The binder covered a largely helical surface of an AraC-type DNA-binding domain-containing protein from Eubacteriales, where charged side chains lay beside a nonpolar patch formed by helix and loop residues.

Target sequence: MMMYDDFIRRVHKHRTNPNLSMQIQKCVDYIEMNLDKKIVAEDLAALVGYTEYYLTHKFKEETGLSVTNYVKFAKVERAKVLLKSTPFSVREISEQLGFSTRNYFSAVFQQVTGKTPMEFRET

Starting nanobody sequence: QVKLQESGGGLVQPGESLTLSCAVSVRISIDYYVGWYRQAPGKQREMVASIIRGGRTYYLDSVKGRFTVSRDNTKNTVKLQMNSLKPEDTAIYYCNALKIYRGTATHYWGQGTQVTVSS

This is the structural model for those sequences.
């Protein structure tokens, strides 16, 4: 809950976050462009020429979040937008965001936002 | 910033086909969803078909199997092939681009093209 609010305020609010190094900004942009895929720290490390170990530490240092949690929150934020701006079903949104099942997507969404996807759409 | 121009509408008989075309002024990298909406007299505008990143498509249930949306990235065009047209398909058809970046969604609309299916 506090971690998600921090994500929104610190790293996701603006198109470009001026507090991020060039390498970490490139990772954040890559994540945003690839939310339909499985994203792992190894891919980000390769993208910016870091070892996986150095990438995971630098990413958390600069964003305040692990790569795994950052991706989870970014997917939830994208889902909120799709729920409000399109007629896509919850199943379709879960598939677009690379979740293995609709039920898992709904559980993650509720964990992060406090509401099911359908409840959120209706607000 | 994003400009959309539809063409290909007209008057046809039931069972006939039409191809709508939409010229899009921006590259794929800043548009994530492109597609078609329609609005019949007295009804709400509804999404008919959409192309999602990676080539996945969405179709309104009532047009599945009859309509096909496609994109030609070399010409920056989106097409809607409408087969087996019915009077219920009569509407103004709008090309739409939906740009989603982080927490923001922006819809861009064309001016629309009339499709009329007479009996």
């Amino acid at each position: 809950m506090m971690m998600y609010d921090d994500f929104i305020r610190r790293v996701h609010k603006h198109r470009t976050n001026p507090n991020l190094s060039m390498q970490i900004q490139k990772c954040v942009d890559y994540i945003e462009m690839n939310l339909d895929k499985k994203i792992v720290a190894e891919d980000l490390a390769a993208l910016v020429g870091y070892t996986e170990y150095y990438l995971t530490h630098k990413f958390k240092e600069e964003t305040g979040l692990s790569v795994t949690n950052y991706v989870k929150f970014a997917k939830v934020e994208r889902a909120k937008v799709l729920l409000k701006s399109t007629p896509f079903s919850v199943r379709e949104i879960s598939e677009q965001l690379g979740f293995s099942t609709r039920n898992y997507f709904s559980a993650v969404f509720q964990q992060v936002t406090g509401k099911t996807p359908m409840e959120f759409r209706e607000t | 910033q994003v400009k959309l121009q539809e063409s290909g509408g007209g008057l046809v008989q039931p069972g006939e086909s039409l191809t709508l075309s939409c010229a899009v002024s921006v590259r794929i990298s800043i548009d994530y969803y492109v597609g078609w909406y329609r609005q019949a007299p007295g009804k709400q505008r509804e999404m008919v078909a959409s192309i999602i990143r990676g080539g996945r498509t969405y179709y309104l249930d009532s047009v599945k199997g009859r309509f096909t949306v496609s994109r030609d990235n070399t010409k920056n065009t989106v097409k809607l092939q409408m087969n087996s047209l019915k009077p219920e398909d009569t509407a103004i058809y709008y090309c739409n681009a939906l740009k989603i970046y982080r927490g923001t969604a922006t819809h861009y609309w064309g001016q629309g093209t009339q499709v009329t299916v007479s009996s």

All structures and effects on binding were computed, not measured. Residues are numbered sequentially along each chain, not by an antibody scheme, and belong to the binder unless assigned to the target.

Initially, Y33 in CDR1, framework residue M47, and I52 and Y58 in CDR2 gathered around target F88. In CDR3, I100 rested on target R78, V81 and L82, while R102 reached target D29. Each variant was compared with its parent sequence, the best design up to that point.

## R53S

The CDR2 mutation R53S left predicted binding essentially unchanged and was not retained. Arginine had lain against target M33 and hydrogen-bonded to its backbone, whereas serine only grazed target D36. The arginine's contacts thus appeared dispensable.

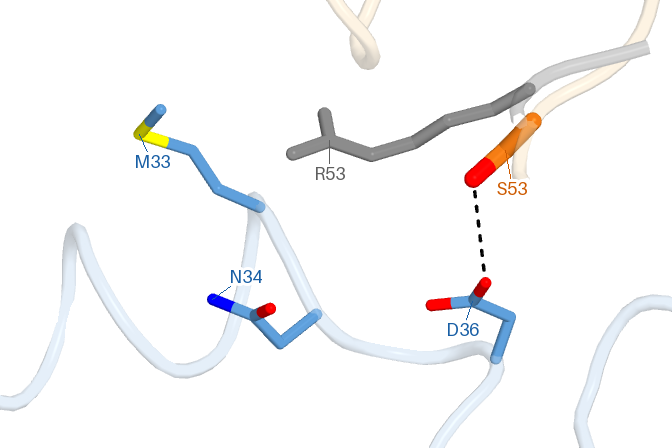
R53S is shown with target M33, N34 and D36, with the old side chain gray, the new one orange and target residues blue. In every panel, a dashed line is a polar contact in that particular model; a bond that most other predictions lack is treated as absent in the text.

## R56N

Also in CDR2, R56N performed about as well as the parent sequence in silico and was set aside. Salt bridges to target E92 and E95 disappeared, and asparagine found no steady partner. Such charge pairs may contribute little when water competes for them.

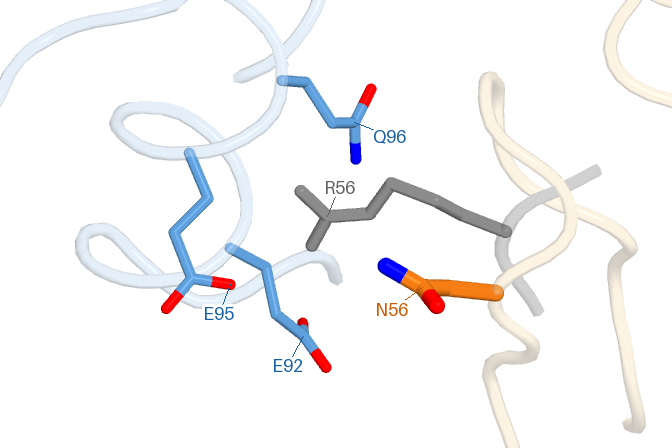
R56N is shown with target E92, E95 and Q96.

## Y33R and L98F

Together, Y33R in CDR1 and L98F in CDR3 were predicted to weaken binding greatly. Y33 had contacted target L82, F88 and Q96, hydrogen-bonding to the last, while L98 only brushed target T86. The variant could not be placed reliably. A charge on this nonpolar patch was a plausible cause, but neither mutation was tested alone.

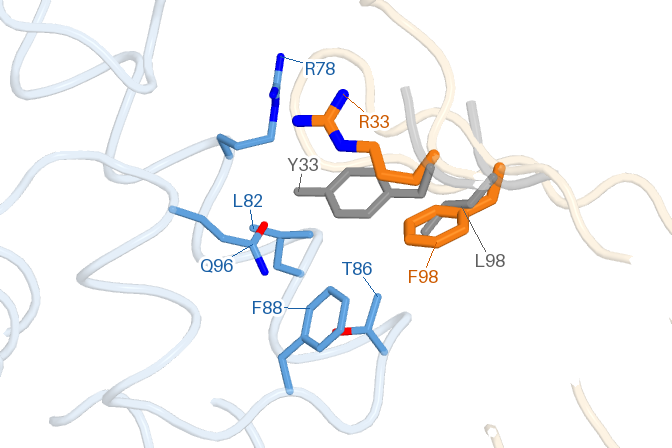
Y33R and L98F are laid onto the earlier pose beside target R78, L82, T86, F88 and Q96.

## Y58L

Y58L in CDR2 made no appreciable difference to predicted binding, so tyrosine stayed. Leucine preserved the contact with target F88 and added one with target E92, suggesting that an aliphatic side chain could stand in for the ring.

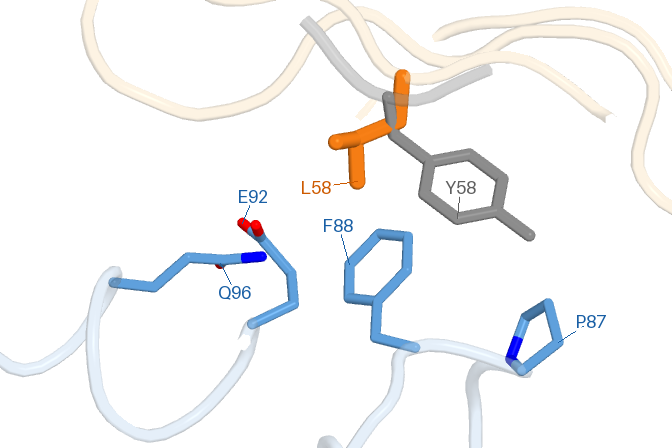
Y58L is shown with target P87, F88, E92 and Q96.

## R102L

The CDR3 variant R102L was predicted to bind more tightly and became the parent sequence. Arginine had formed a salt bridge with target D29 and hydrogen bonds to the backbone of target V11 and H14. Leucine gave these up but still lay against target R15, and its backbone bonded to target R15 and E32. Elsewhere, M47, R53 and Y58 gained contacts. The arginine's polar bonds may not have repaid the cost of stripping water from its charge.

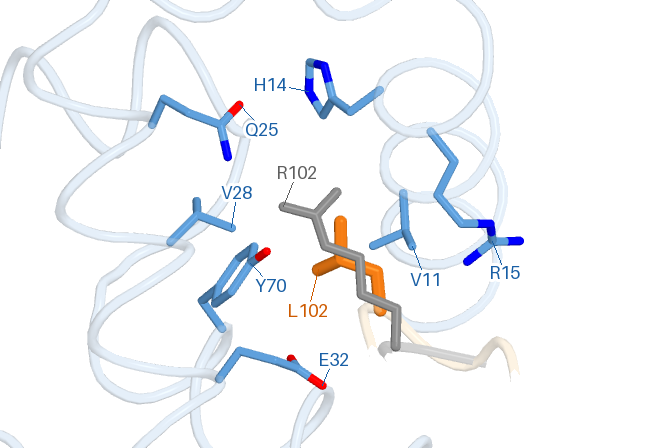
R102L is shown with target residues including V11, H14, R15 and E32.

## D31N and A105T

Combining D31N in CDR1 with A105T in CDR3 was predicted to improve binding, and both were carried forward. Asparagine kept the aspartate's contact with target M33 and added a hydrogen bond to the backbone of target E32; an amide can donate such a bond, unlike a carboxylate. The backbone of I30 also gained a bond to target R78. Position 105 only skimmed target V81 and S85 before and after, making D31N the likelier contributor, although its effect was not isolated.

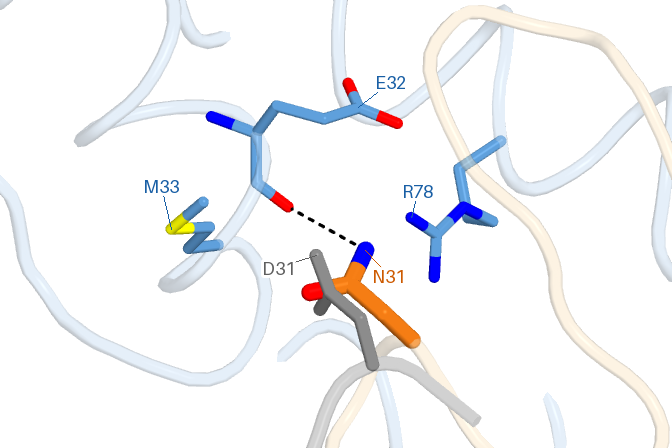
D31N is shown with target E32, M33 and R78.

## L102Y

L102Y outperformed the parent sequence in silico and was adopted. Tyrosine retained the leucine's contacts with target R15 and E32, reached target H14, and hydrogen-bonded to target D29 and to the backbone of target V28 and D29. Neighboring Y101 lost its own bond to target D29. An uncharged ring tipped with a hydroxyl probably suited this site by supplying both packing and polar bonds.

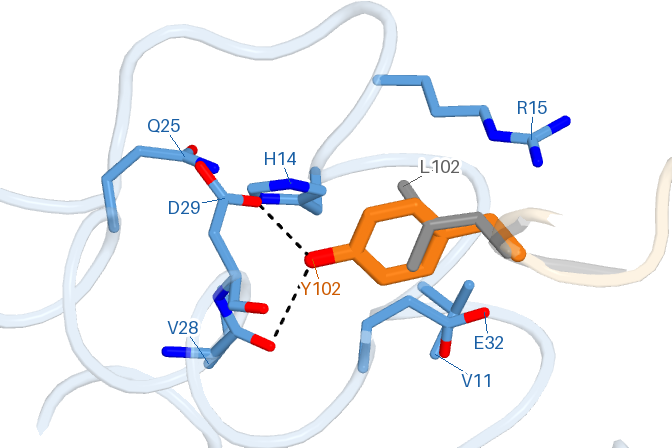
L102Y is shown with target residues including H14, R15, V28, D29 and E32.

## I30E and Y33R

The CDR1 pair I30E and Y33R was predicted to impair binding severely, and no dependable pose emerged. I30 had nestled against target M33, D36 and Q96, so glutamate may have been repelled by target D36, while arginine again replaced the ring beside target F88. Both variants containing Y33R fared poorly, but each carried another mutation.

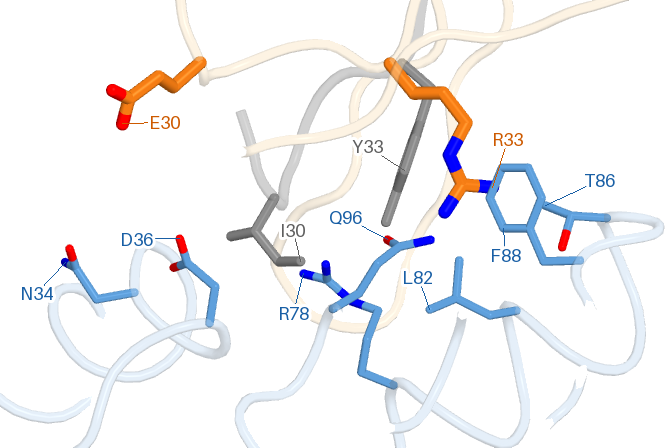
I30E and Y33R are laid onto the earlier pose beside target residues including D36, R78, L82, F88 and Q96.

## I30G

On its own, I30G was predicted to diminish binding sharply. Glycine kept the backbone hydrogen bond to target R78 but lost the packing against target M33, D36 and Q96, and the bond from N31 to target E32 also vanished. The isoleucine side chain therefore seemed important, whether by filling space or by steadying CDR1.

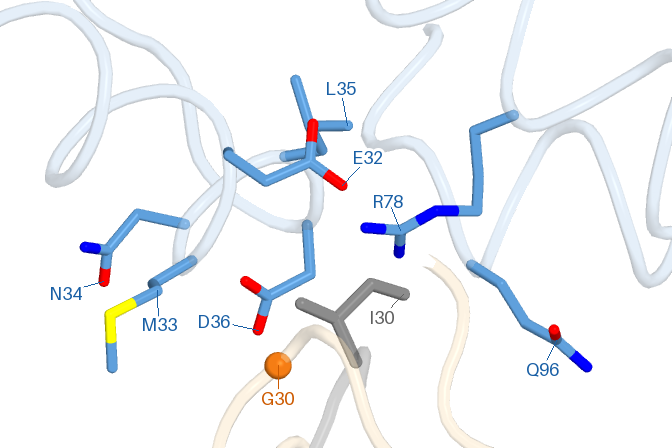
I30G is shown with target residues including M33, D36, R78 and Q96.

## G103W

Predicted binding held about level with G103W in CDR3, which was not kept. Glycine had made only glancing contact with target R15, E32 and V81, whereas tryptophan spread over target V11, H12 and R15. Covering more surface brought no evident benefit, and the contacts did not reveal why.

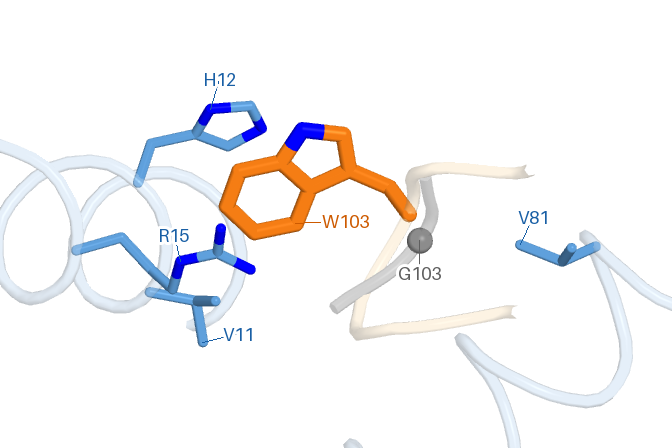
G103W is shown with target V11, H12, R15 and V81.

## Y102R

Restoring arginine through Y102R gave a variant predicted to bind more weakly. The salt bridge to target D29 returned, along with hydrogen bonds to the target backbone around H12, but packing against target H14 and R15 was lost. This agreed with the earlier indication that a bulky, uncharged residue suited the site better, despite the nearby acids.

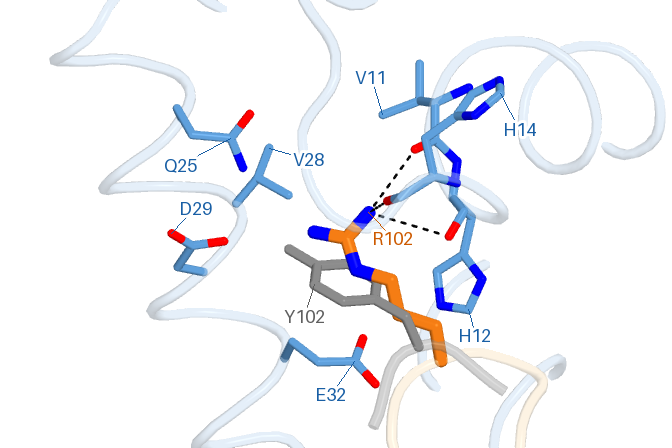
Y102R is shown with target residues including V11, H12, H14, D29 and E32.

## I100L and T104S

The CDR3 variant carrying I100L and T104S underperformed by a wide margin in silico. Leucine still touched target R78 but lost the backbone hydrogen bond to it, as well as the isoleucine's packing against target V81 and L82. Serine lacked the threonine's hydrogen bond to target R15. Both mutations removed a β-branch, which may have helped shape the loop, but their effects could not be separated.

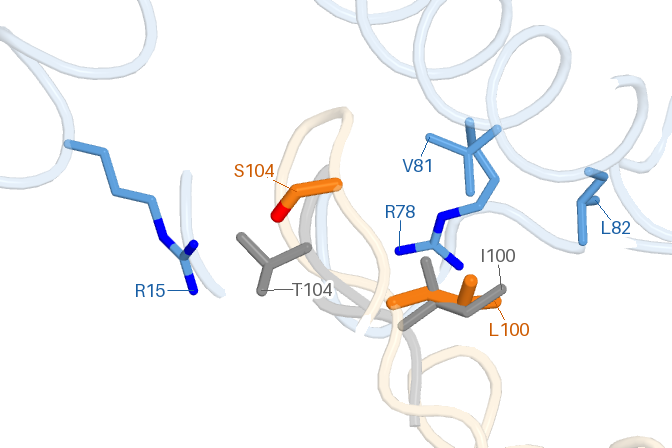
I100L and T104S are shown with target R15, R78, V81 and L82.

## Y58T

Y58T was predicted to weaken binding markedly. Threonine exchanged the tyrosine's packing against target P87 and F88 for contact and a hydrogen bond with target E92. Since leucine had been tolerated, this position apparently needed a nonpolar side chain long enough to reach target F88.

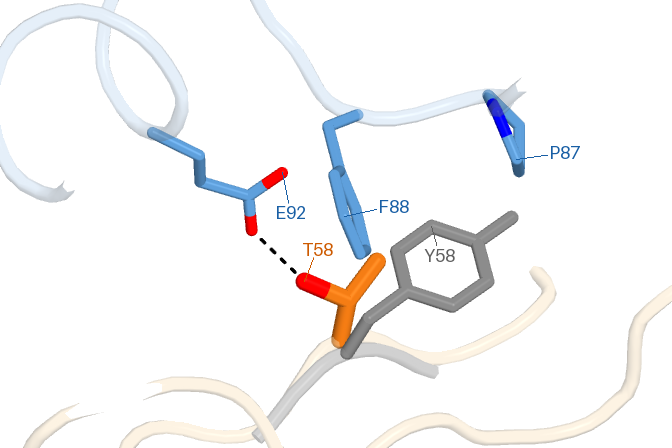
Y58T is shown with target P87, F88 and E92.

## Y33F and I100P

With Y33F and I100P, the nanobody was predicted to bind far more weakly, and its placement was uncertain. Phenylalanine lacked the hydroxyl available for bonding to target Q96. Proline, which restricts the backbone and has no amide hydrogen, may have disturbed the fit against target R78, V81 and L82. Either mutation, or both, could have been responsible.

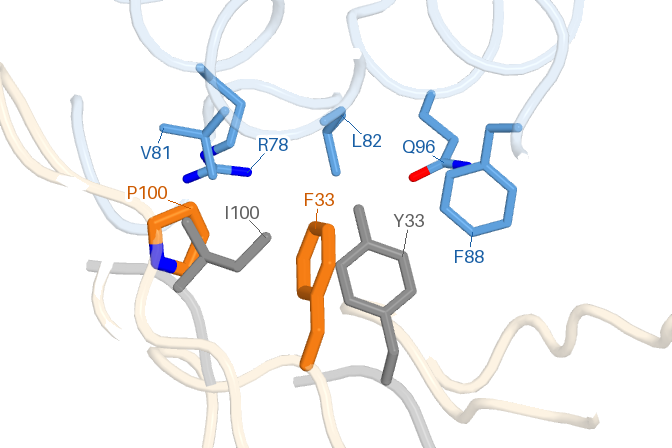
Y33F and I100P are laid onto the earlier pose beside target R78, V81, L82, F88 and Q96.

## N31A

N31A in CDR1 underperformed the parent sequence in silico. Alanine lost the hydrogen bond to the backbone of target E32 and made no lasting contact. I30 also disengaged from target D36, R78 and Q96, while Y32 met target L82 and Q96, suggesting that asparagine had helped position the loop.

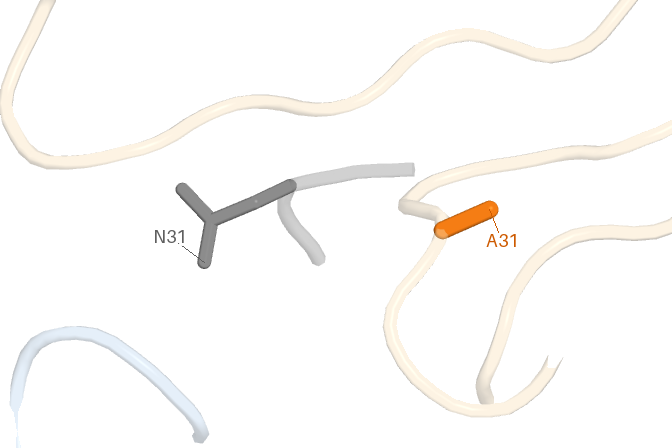
N31A is shown with the old binder laid onto the new pose and no target residue close enough to draw.

## R56H and Y58L

Pairing R56H with Y58L in CDR2 was predicted to impair binding substantially. Histidine lost the salt bridge to target E92 and scarcely reached target E95. Leucine maintained contact with target P87 and F88, but M47 and S50 came away from target F88. R56N and Y58L had each been tolerated in an earlier parent sequence, so the loss may have reflected histidine itself, the combination or the changed background.

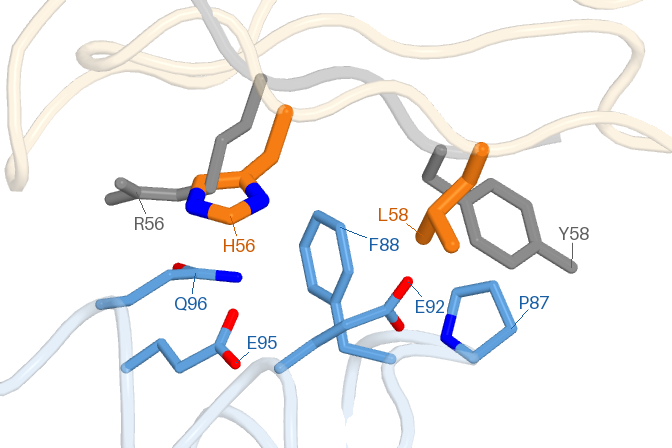
R56H and Y58L are shown with target P87, F88, E92, E95 and Q96.

## The resulting interface

The best design carried D31N, R102Y (by way of leucine) and A105T, and was predicted to bind far more tightly than the starting nanobody, with a confidently modelled interface.

Final sequence: QVKLQESGGGLVQPGESLTLSCAVSVRISINYYVGWYRQAPGKQREMVASIIRGGRTYYLDSVKGRFTVSRDNTKNTVKLQMNSLKPEDTAIYYCNALKIYYGTTTHYWGQGTQVTVSS

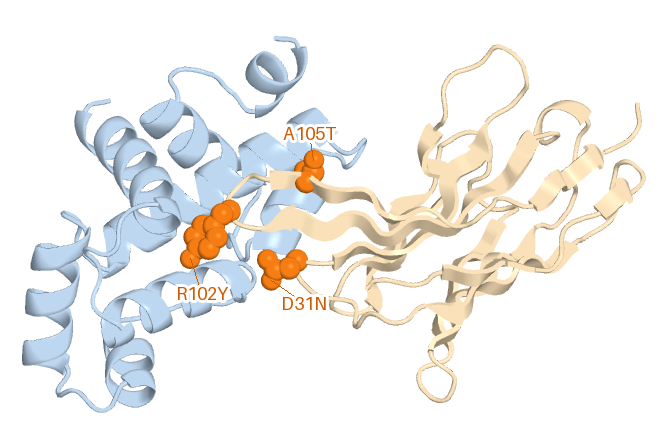
The final complex is shown with the target pale blue, the binder pale orange and the side chains that differ from the start as orange spheres.

The predictions favored a binder that covered the target's nonpolar surface: isoleucine at position 30 against target M33, and tyrosine at 58 against target F88, with leucine tolerated there as a single mutation. Y33 beside target F88 and I100 on target V81 and L82 also seemed worth preserving, although they were only altered in double mutants. At the polar sites, uncharged hydrogen-bonding residues fared best, namely tyrosine at 102 near target D29 and asparagine at 31 facing the backbone of target E32.

The arginine contacts at 53 and 56 were individually dispensable in the starting design, and added bulk at 103 offered no clear gain. The predictions argued against small side chains at 30, 31 and 58, against arginine at 102 despite its salt bridge, and, less certainly, against charge at 30 or 33.